Side-chain substitutions in a minibinder directed at an actinomycete integrase

The target was a tyrosine-type recombinase/integrase from Actinomycetes, possibly a single domain of the full protein. Its binding site combined a partly hydrophobic helical surface with neighboring loops and strands, and was rich in aspartate.

Target sequence: MVGHLLNAEATFSSATGDWHGDLRYRLLWSVLAETGMRLGEALALQHRDWMTGKASTATVKVTDRPHPHGLSAKTGRRTIHIGSRLDRLYGDYVWWLCDRGGDAAIDDWDSSYIFCNTRRGTMYAPLRPESAYAHLRSVKRRVHDLPKAMTPHWFRHTHASALLLSGIPLHVVSRRLGHQNIQTTIDTYGHVTEDAELEALANWRDVVAGWSNADGQ

Starting sequence of the 92-residue minibinder: MEEDFRSELYYLLIEFLRAKRIVKKLEKQGNPSASELLKEITFYKKRLKPLKRFDFEKSDEEEIIRAIKRLDKIKEEFKKILKQLEELRKEK

Predicted structure:
């Protein structure tokens, strides 16, 4: 299911060595799905917050930096370890921005927002939350098999549930999600039933299988 | 081997972008040597793109070795650029 969303946003062509589609939104949904961060936290990321690395050494730092468009709700400052698939996608995204003139137009790369406008006139301004919500609604209309409940927050719940079901300790999940109090994690996910567990396991198998960079075949 | 190649390529791109920022700042401050260093950064950053597009599956062993050597050469040239940048930052 997530794989169908991601491939509807952008696909990699081995023939051209390039991404086709909107790699910005493919990365955005991938960040939410693989880190569990809130939409506001993701939209507030600057390139300095992403530490690329070899193998399992890459990280993304969630800061308490306010988003210019008012998503300064409660965030827990934290560093999230990420896998090579997501880190590689970020690298491809940086190339994608450079190909669109970003390396000439962006004076201070590190302080620029990762998720930005890509249209002339507003190019490289921080992406508005309304745009992300509207885009998700639009792609959900185009891609038939997406859950009706899929929202930016749905990725966070799905990520947390999958980690818990795979045996990651509750306090580790709590820290990764940025909960100041583990009770918040307990209250939100402590009632996972056998049916919810079975559903999450099925989705997790699809998640691993569906995170291909192929063009949706 | 391909995974390491890709990881180093992406890491190097990010480092070029960071170095470019510092050099552009020096250029704005009127440092004449910064303009030449910016040209070197731009030149070698462009050399990364054919390597990004390199297809390991459709390439023979000699082509793969040449691609790795080209990446290694760009890495060596970037080290020289960083040394030159450090020298420019010390000038007053």
């Amino acid at each position: 299911m997530v794989g169908h969303l991601l491939n509807a946003e952008a696909t990699f062509s081995s023939a051209t060595g390039d991404w086709h589609g909107d790699l910005r939104y493919r990365l955005l949904w991938s960040v939410l799905a693989e880190t569990g961060m809130r939409l506001g936290e993701a939209l507030a990321l600057q390139h300095r917050d992403w530490m690329t690395g070899k193998a399992s050494t890459a990280t993304v730092k969630v800061t308490d930096r306010p988003h210019p468009h008012g998503l300064s709700a409660k965030t827990g400052r934290r560093t999230i370890h990420i896998g090579s698939r997501l880190d590689r996608l970020y690298g491809d995204y940086v190339w994608w921005l450079c190909d669109r003139g970003g390396d000439a137009a962006i004076d201070d790369w590190d302080s620029s927002y990762i998720f930005c406008n890509t249209r002339r006139g507003t190019m490289y301004a921080p992406l508005r939350p309304e745009s992300a919500y509207a885009h998700l609604r639009s792609v959900k209309r185009r891609v038939h098999d997406l859950p009706k409940a899929m929202t930016p927050h749905w990725f966070r719940h799905t990520h947390a549930s999958a980690l818990l079901l795979s045996g990651i300790p509750l306090h580790v999940v709590s820290r990764r999600l940025g909960h100041q109090n583990i009770q918040t994690t307990i209250d939100t996910y402590g009632h996972v039933t056998e049916d919810a567990e079975l559903e999450a396991l099925a989705n997790w198998r699809d998640v691993v299988a569906g995170w291909s960079n192929a063009d949706g075949q | 081997m391909e995974e390491d190649f890709r990881s180093e390529l992406y890491y190097l791109l990010i480092e070029f972008l960071r170095a470019k920022r510092i050099v552009k700042k020096l250029e704005k401050q009127g440092n004449p040597s910064a303009s030449e260093l910016l040209k070197e950064i731009t030149f070698y950053k462009k050399r990364l793109k054919p390597l990004k597009r390199f297809d390991f599956e459709k390439s023979d062993e000699e082509e793969i070795i040449r691609a790795i050597k080209r990446l290694d050469k760009i890495k060596e040239e970037f080290k020289k650029i960083l040394k030159q940048l450090e020298e420019l930052r010390k000038e007053k």

Binding was never measured, and all structures and effects described here came from computational prediction.

In the starting model, binder Tyr10, Leu13, Ile14 and Leu17 of helix 1 and Leu48 of helix 2 covered a patch formed by target Gly91, Val94, Trp95, Cys98 and Trp109. Around it, basic binder residues paired with the target's aspartates. Each candidate carried substitutions in the binder and was compared with the template, the best design up to that point.

Glu2Ala with Arg18His reduced predicted binding. Position 2 only grazed target Arg88 in either form, whereas Arg18 in helix 1 had formed a salt bridge with target Asp110. Histidine, shorter and mostly neutral, hardly reached that carboxylate, which was the likelier cause.

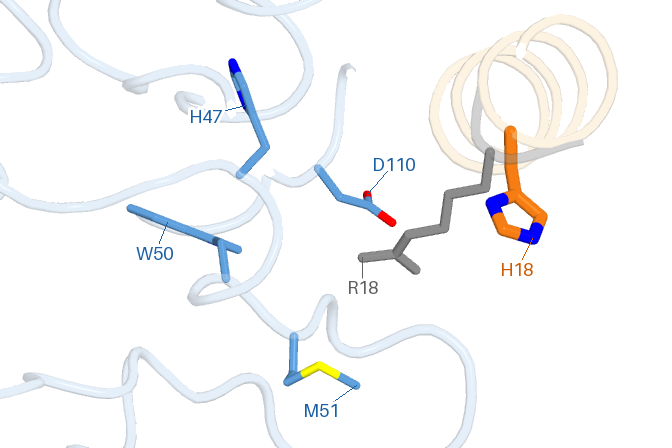
Arg18His near target Asp110, with the old side chain in gray, the new one in orange and target residues in blue. Dashes in these pictures mark polar contacts in a single prediction; the text follows the consensus of the predictions, so the two can differ.

Leu13Val, Leu17Arg and Lys28Leu together greatly reduced predicted binding, and the binder could not be placed reliably. Lys28 had been peripheral, but Leu13 had rested on target Val94 and Trp95, and Leu17 on target Cys98 and Trp109. Shortening one leucine and putting a charge in place of the other probably disrupted this hydrophobic packing.

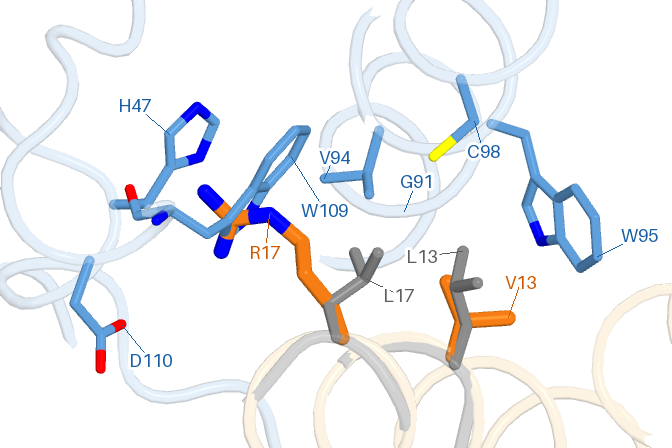
Leu17Arg and Leu13Val, laid onto the template's pose, near target Val94, Trp95, Cys98 and Trp109.

With Leu13Met and Arg53Ala, the modelled interface deteriorated and its arrangement became uncertain. Alanine could not keep the salt bridge from helix 2 to target Asp18, and the flexible methionine may have fitted less well against target Val94 and Trp95.

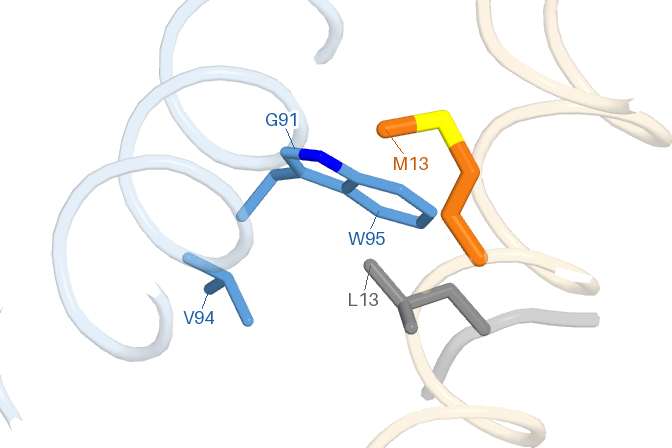
Leu13Met beside target Gly91, Val94 and Trp95.

Ser7Thr and Leu48Met left predicted binding essentially unchanged, and the template was kept. Thr7 lost the serine's contact with target Lys54, while Met48 lay against target Trp95 as leucine had, suggesting that a hydrophobic side chain of similar size was tolerated there.

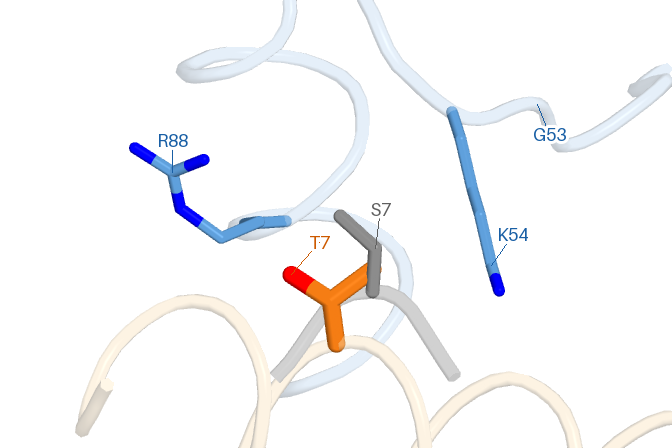
Ser7Thr near target Gly53, Lys54 and Arg88.

The candidate bearing Glu2Lys, Ile14Thr and Lys49Glu showed sharply reduced predicted binding and no dependable binding mode. Lys49 in helix 2 had paired with target Asp99, which glutamate would be expected to repel. Threonine also offered less hydrophobic surface to target Val94.

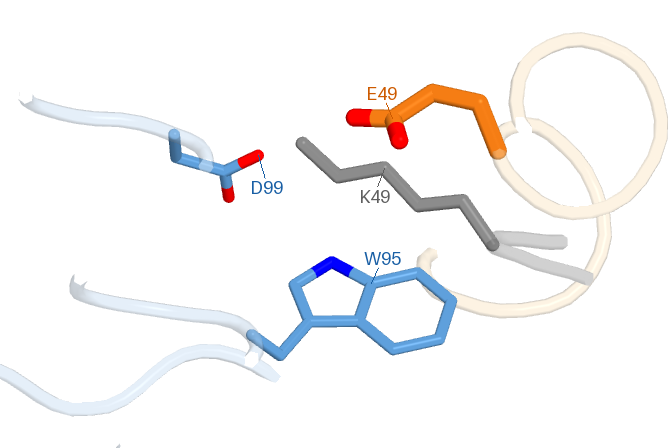
Lys49Glu beside target Trp95 and Asp99.

Ser7Asp with Arg18Glu caused the modelled interface to deteriorate severely, leaving no credible complex. Although aspartate might have complemented target Lys54, the charge reversal at position 18 presumably turned the attraction to target Asp110 into repulsion.

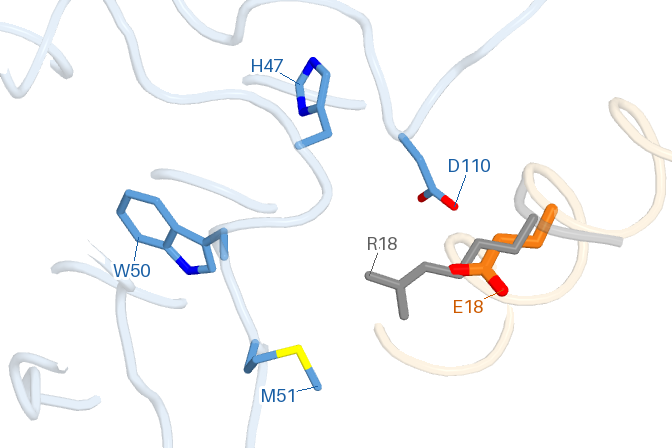
Arg18Glu with target His47, Trp50, Met51 and Asp110.

Arg6Trp and Lys49Arg improved predicted binding, and both entered the template. Arg6 in helix 1 had sat close to the like charge of target Arg88; tryptophan packed against that residue without the repulsion. Arg49 preserved the lysine's contacts with target Trp95 and Asp99. Relief of the charge conflict was a plausible explanation, although neither substitution was tested alone.

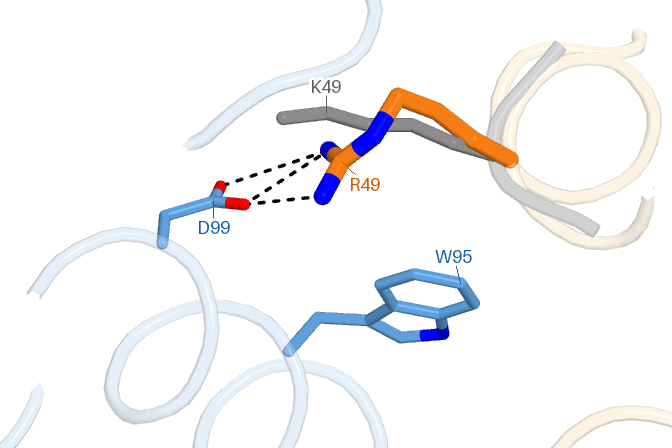
Lys49Arg beside target Trp95 and Asp99.

Combining Glu3Gln, Ile14Gln and Lys52Leu reduced predicted binding drastically, and the binder's position was unresolved. In the template, Glu3 had hydrogen-bonded to target Ser84, and Ile14 had lightly touched target Tyr90 and Trp109. Lys52 in helix 2 had engaged target Asp92 and the backbone of target Gly17, polar interactions that leucine could not supply and whose loss probably contributed.

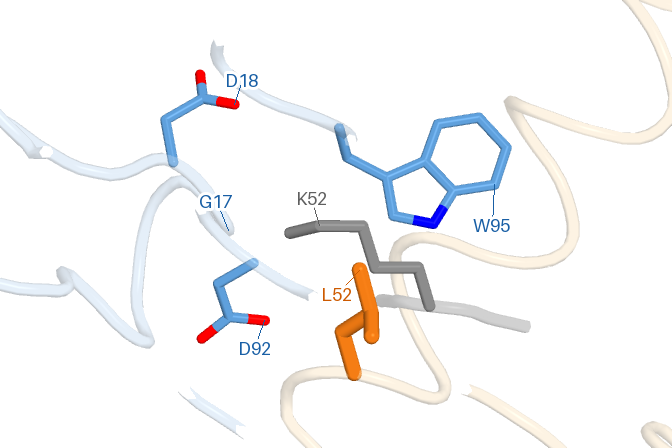
Lys52Leu among target Gly17, Asp18, Asp92 and Trp95.

With Trp6Glu and Tyr11His, predicted binding was reduced. Glu6 formed a salt bridge with target Arg88, and position 11 remained at the margin of target Thr52. The new ion pair apparently did not make up for the lost aromatic packing.

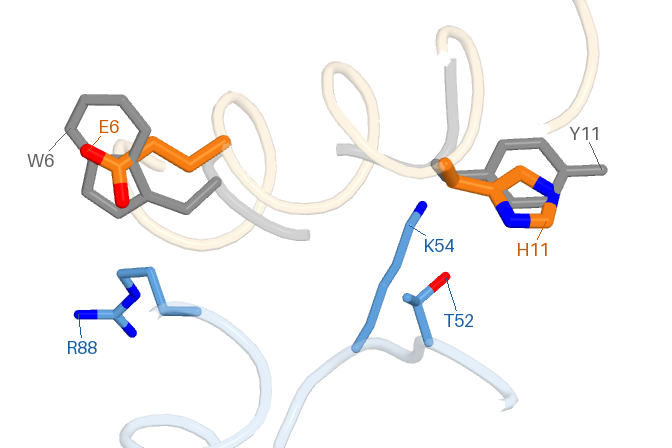
Tyr11His and Trp6Glu near target Thr52, Lys54 and Arg88.

Tyr10Pro and Leu48Tyr produced a severe deterioration of the modelled interface, with no reliable orientation. Tyr10 had contacted target Arg88, Gly91, Asp92 and Trp95. Proline, which lacks a backbone amide hydrogen, probably distorted helix 1, and the bulkier Tyr48 may have crowded target Trp95.

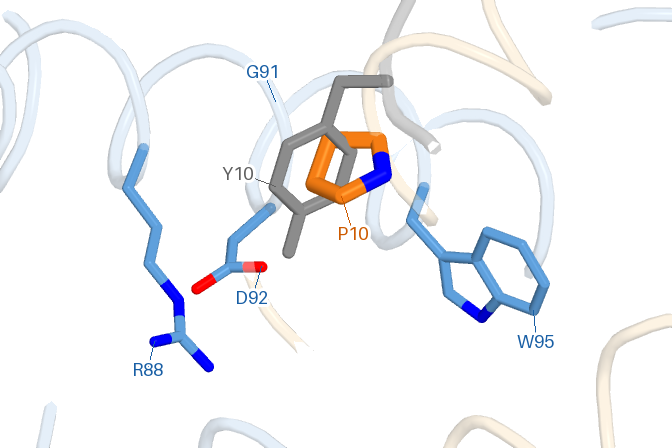
Tyr10Pro facing target Arg88, Gly91, Asp92 and Trp95.

Lys20Leu, Lys52Gln and Arg66Gln greatly reduced predicted binding. Leu20 lost the lysine's hydrogen bond to the backbone of target Asp103. Gln52 stayed against target Trp95 but no longer engaged target Gly17 or Asp92. As position 66 in helix 3 made no stable contact, the loss of the lysines was probably responsible.

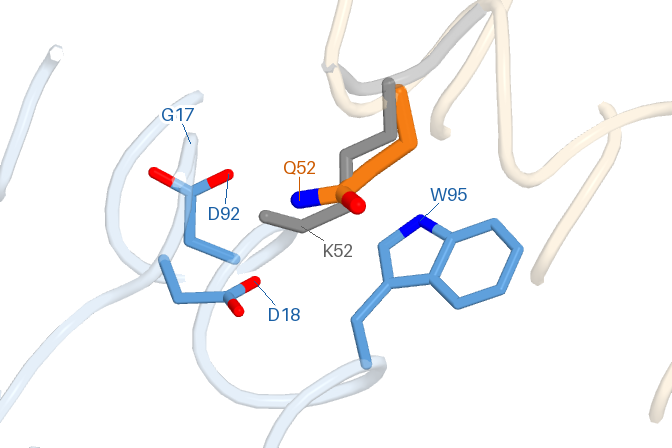
Lys52Gln among target Gly17, Asp18, Asp92 and Trp95.

When Arg18Ile was paired with Arg21Phe, the modelled interface deteriorated markedly. Both new side chains met target Trp109, and Phe21 also reached target Cys98, Asp103 and Ile106, but the salt bridges to target Asp110 and Asp108 disappeared. This acidic edge seemed to favor complementary charge over additional hydrophobic contact.

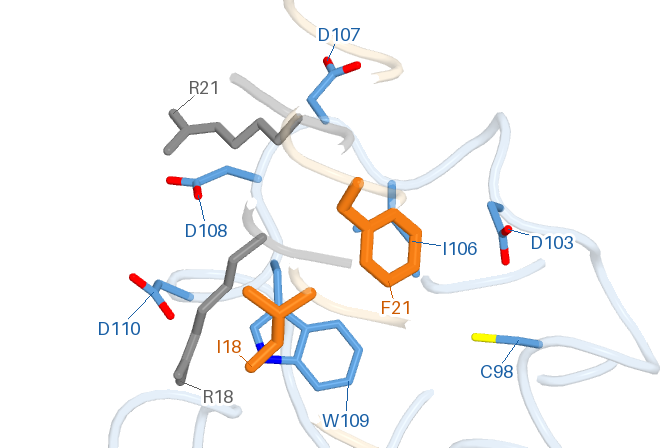
Arg21Phe and Arg18Ile near target Cys98, Ile106, Asp108, Trp109 and Asp110.

Glu3Tyr, Lys20Ile and Leu48Arg sharply reduced predicted binding, and no trustworthy arrangement emerged. The side chains that had hydrogen-bonded to target Ser84 and the backbone of target Asp103 were both replaced, and a charge took the place of the leucine against target Trp95. Any of these changes could have contributed.

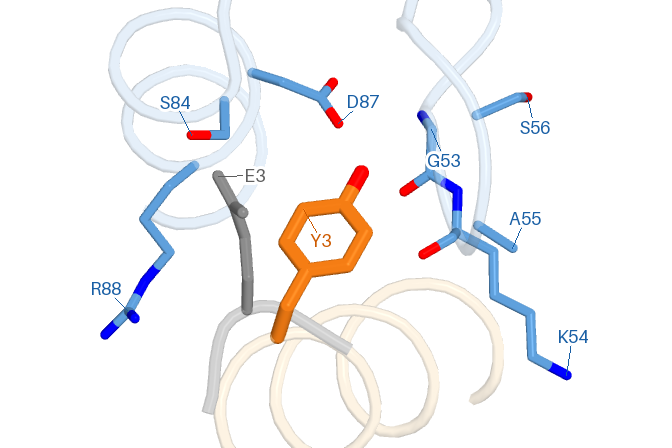
Glu3Tyr near target Lys54, Ser84, Asp87 and Arg88.

With Ser7Tyr and Phe16Tyr, predicted binding was improved, and this candidate became the template. Ser7 had hydrogen-bonded to the backbone of target Gly53 and touched target Lys54, whereas the larger tyrosine lay along the target loop from Thr52 to Lys54. Position 16 had no stable contact before or after, so broader loop coverage was the likelier, though unproven, cause.

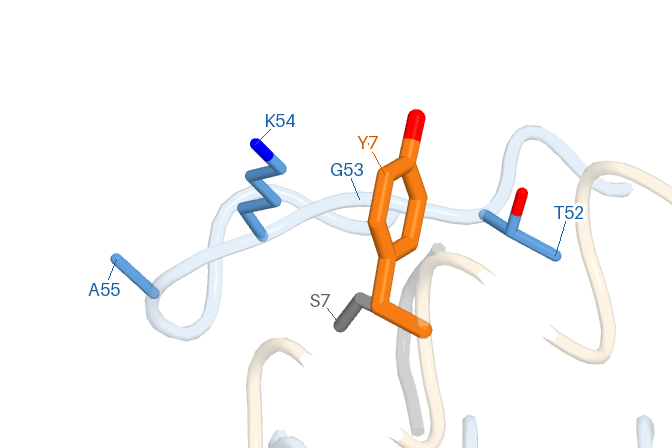
Ser7Tyr beside target Thr52, Gly53, Lys54 and Ala55.

Leu9Arg and Leu17Phe made the modelled interface deteriorate greatly. Phe17 kept the leucine's contacts with target Cys98, Asp103 and Trp109 and added target Ile106, while position 9 stayed clear of the target. These contacts did not explain the result, although binder Glu8 lost its salt bridge to target Lys54 and binder Asp4 gained one, suggesting that helix 1 had shifted.

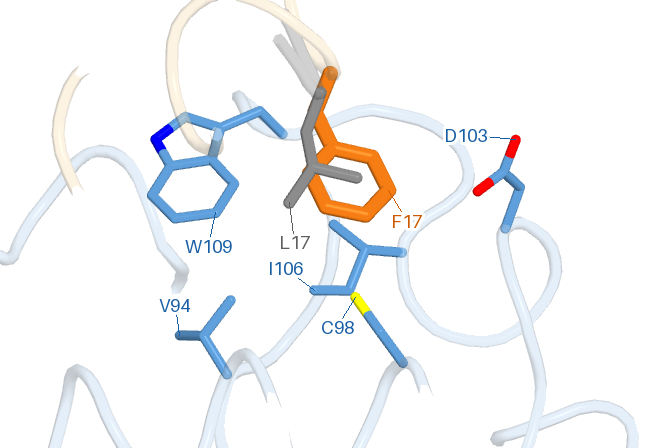
Leu17Phe among target Val94, Cys98, Asp103, Ile106 and Trp109.

In the candidate with Arg18Lys and Tyr44His, predicted binding was strongly reduced. Lysine kept the positive charge but scarcely reached target Asp110, and His44 in helix 2 lost the tyrosine's hydrogen bond to target Asp103. Arginine's greater reach may have mattered, although the two losses could not be separated.

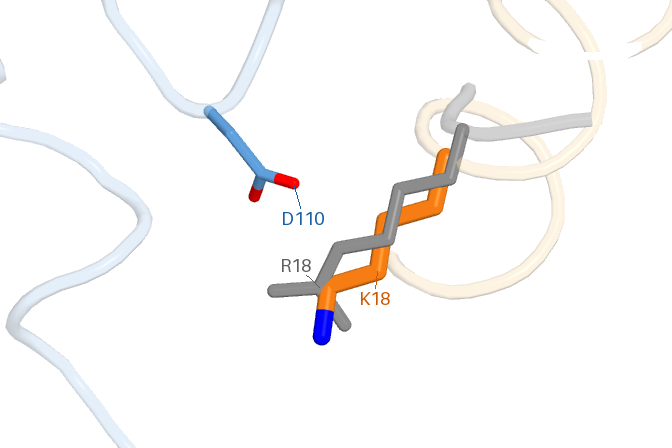
Arg18Lys beside target Asp110.

Tyr10Met with Arg53Gln left predicted binding about the same, and neither was adopted. Methionine exchanged the hydrogen bond to target Asp92 for contact with target Val94, while glutamine gave up the salt bridge to target Asp18. The effects may have been small or may have offset each other.

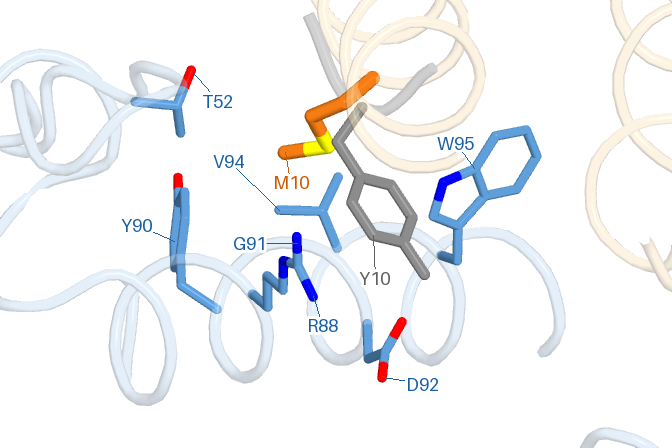
Tyr10Met facing target Gly91, Asp92, Val94 and Trp95.

Tyr10Leu, Arg21Lys and Glu57Ala improved the modelled interface, and all three were retained. Leu10 gave up the hydrogen bond to target Asp92 and settled against target Thr52, Gly91 and Val94. Lys21 maintained the salt bridge to target Asp108, and position 57, in a loop, remained outside the interface. A closer hydrophobic fit at position 10 was a possible cause, but it was not isolated.

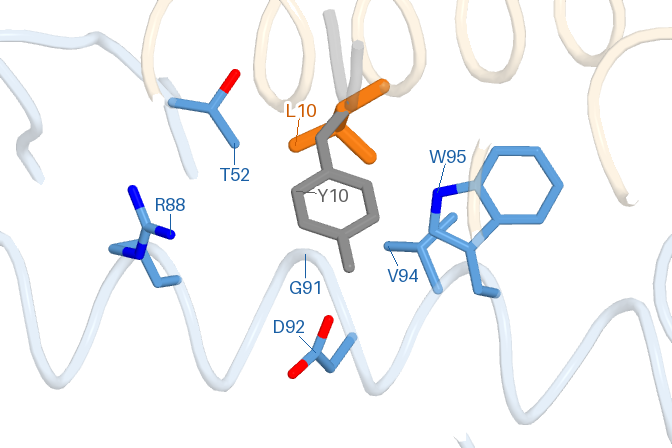
Tyr10Leu facing target Thr52, Gly91, Asp92 and Val94.

This last candidate was the best overall, with a confidently modelled interface and predicted binding far above that of the starting design. It carried Arg6Trp, Ser7Tyr, Tyr10Leu, Phe16Tyr, Arg21Lys, Lys49Arg and Glu57Ala.

Final sequence: MEEDFWYELLYLLIEYLRAKKIVKKLEKQGNPSASELLKEITFYKKRLRPLKRFDFAKSDEEEIIRAIKRLDKIKEEFKKILKQLEELRKEK

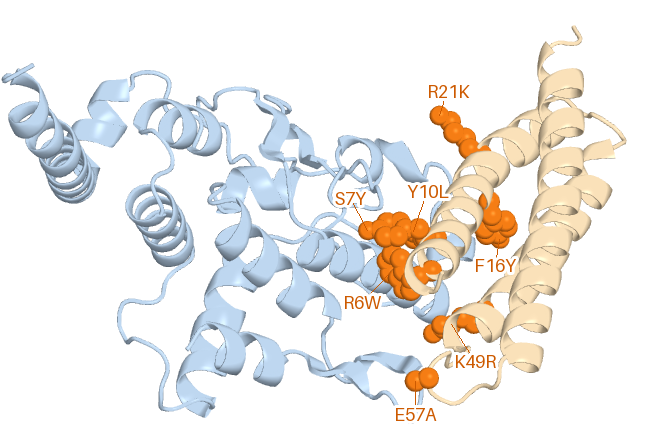
The final complex, with the target in pale blue, the binder in pale orange and the side chains that differ from the start as orange spheres.

Taken together, the predictions favored a hydrophobic center bordered by positive charge. Leucines at binder positions 10, 13 and 17 covered target Gly91, Val94, Trp95, Cys98 and Trp109, while aromatic residues at positions 6 and 7 covered target Arg88 and the loop around target Lys54. Along the acidic rim, the models favored arginine at position 18 for target Asp110 and basic side chains at positions 21, 49 and 52 for target Asp108, Asp99 and Asp92, respectively. Binder Tyr16, Lys20 and Lys45 made polar contacts with target Asp103, and binder Arg53 paired with target Asp18. Although substitutions were always tested in combination, the predictions argued against neutralizing or reversing most of the rim charges tested, placing charged or polar residues in the hydrophobic center, enlarging positions 17 or 48 to aromatic residues, and introducing proline into helix 1.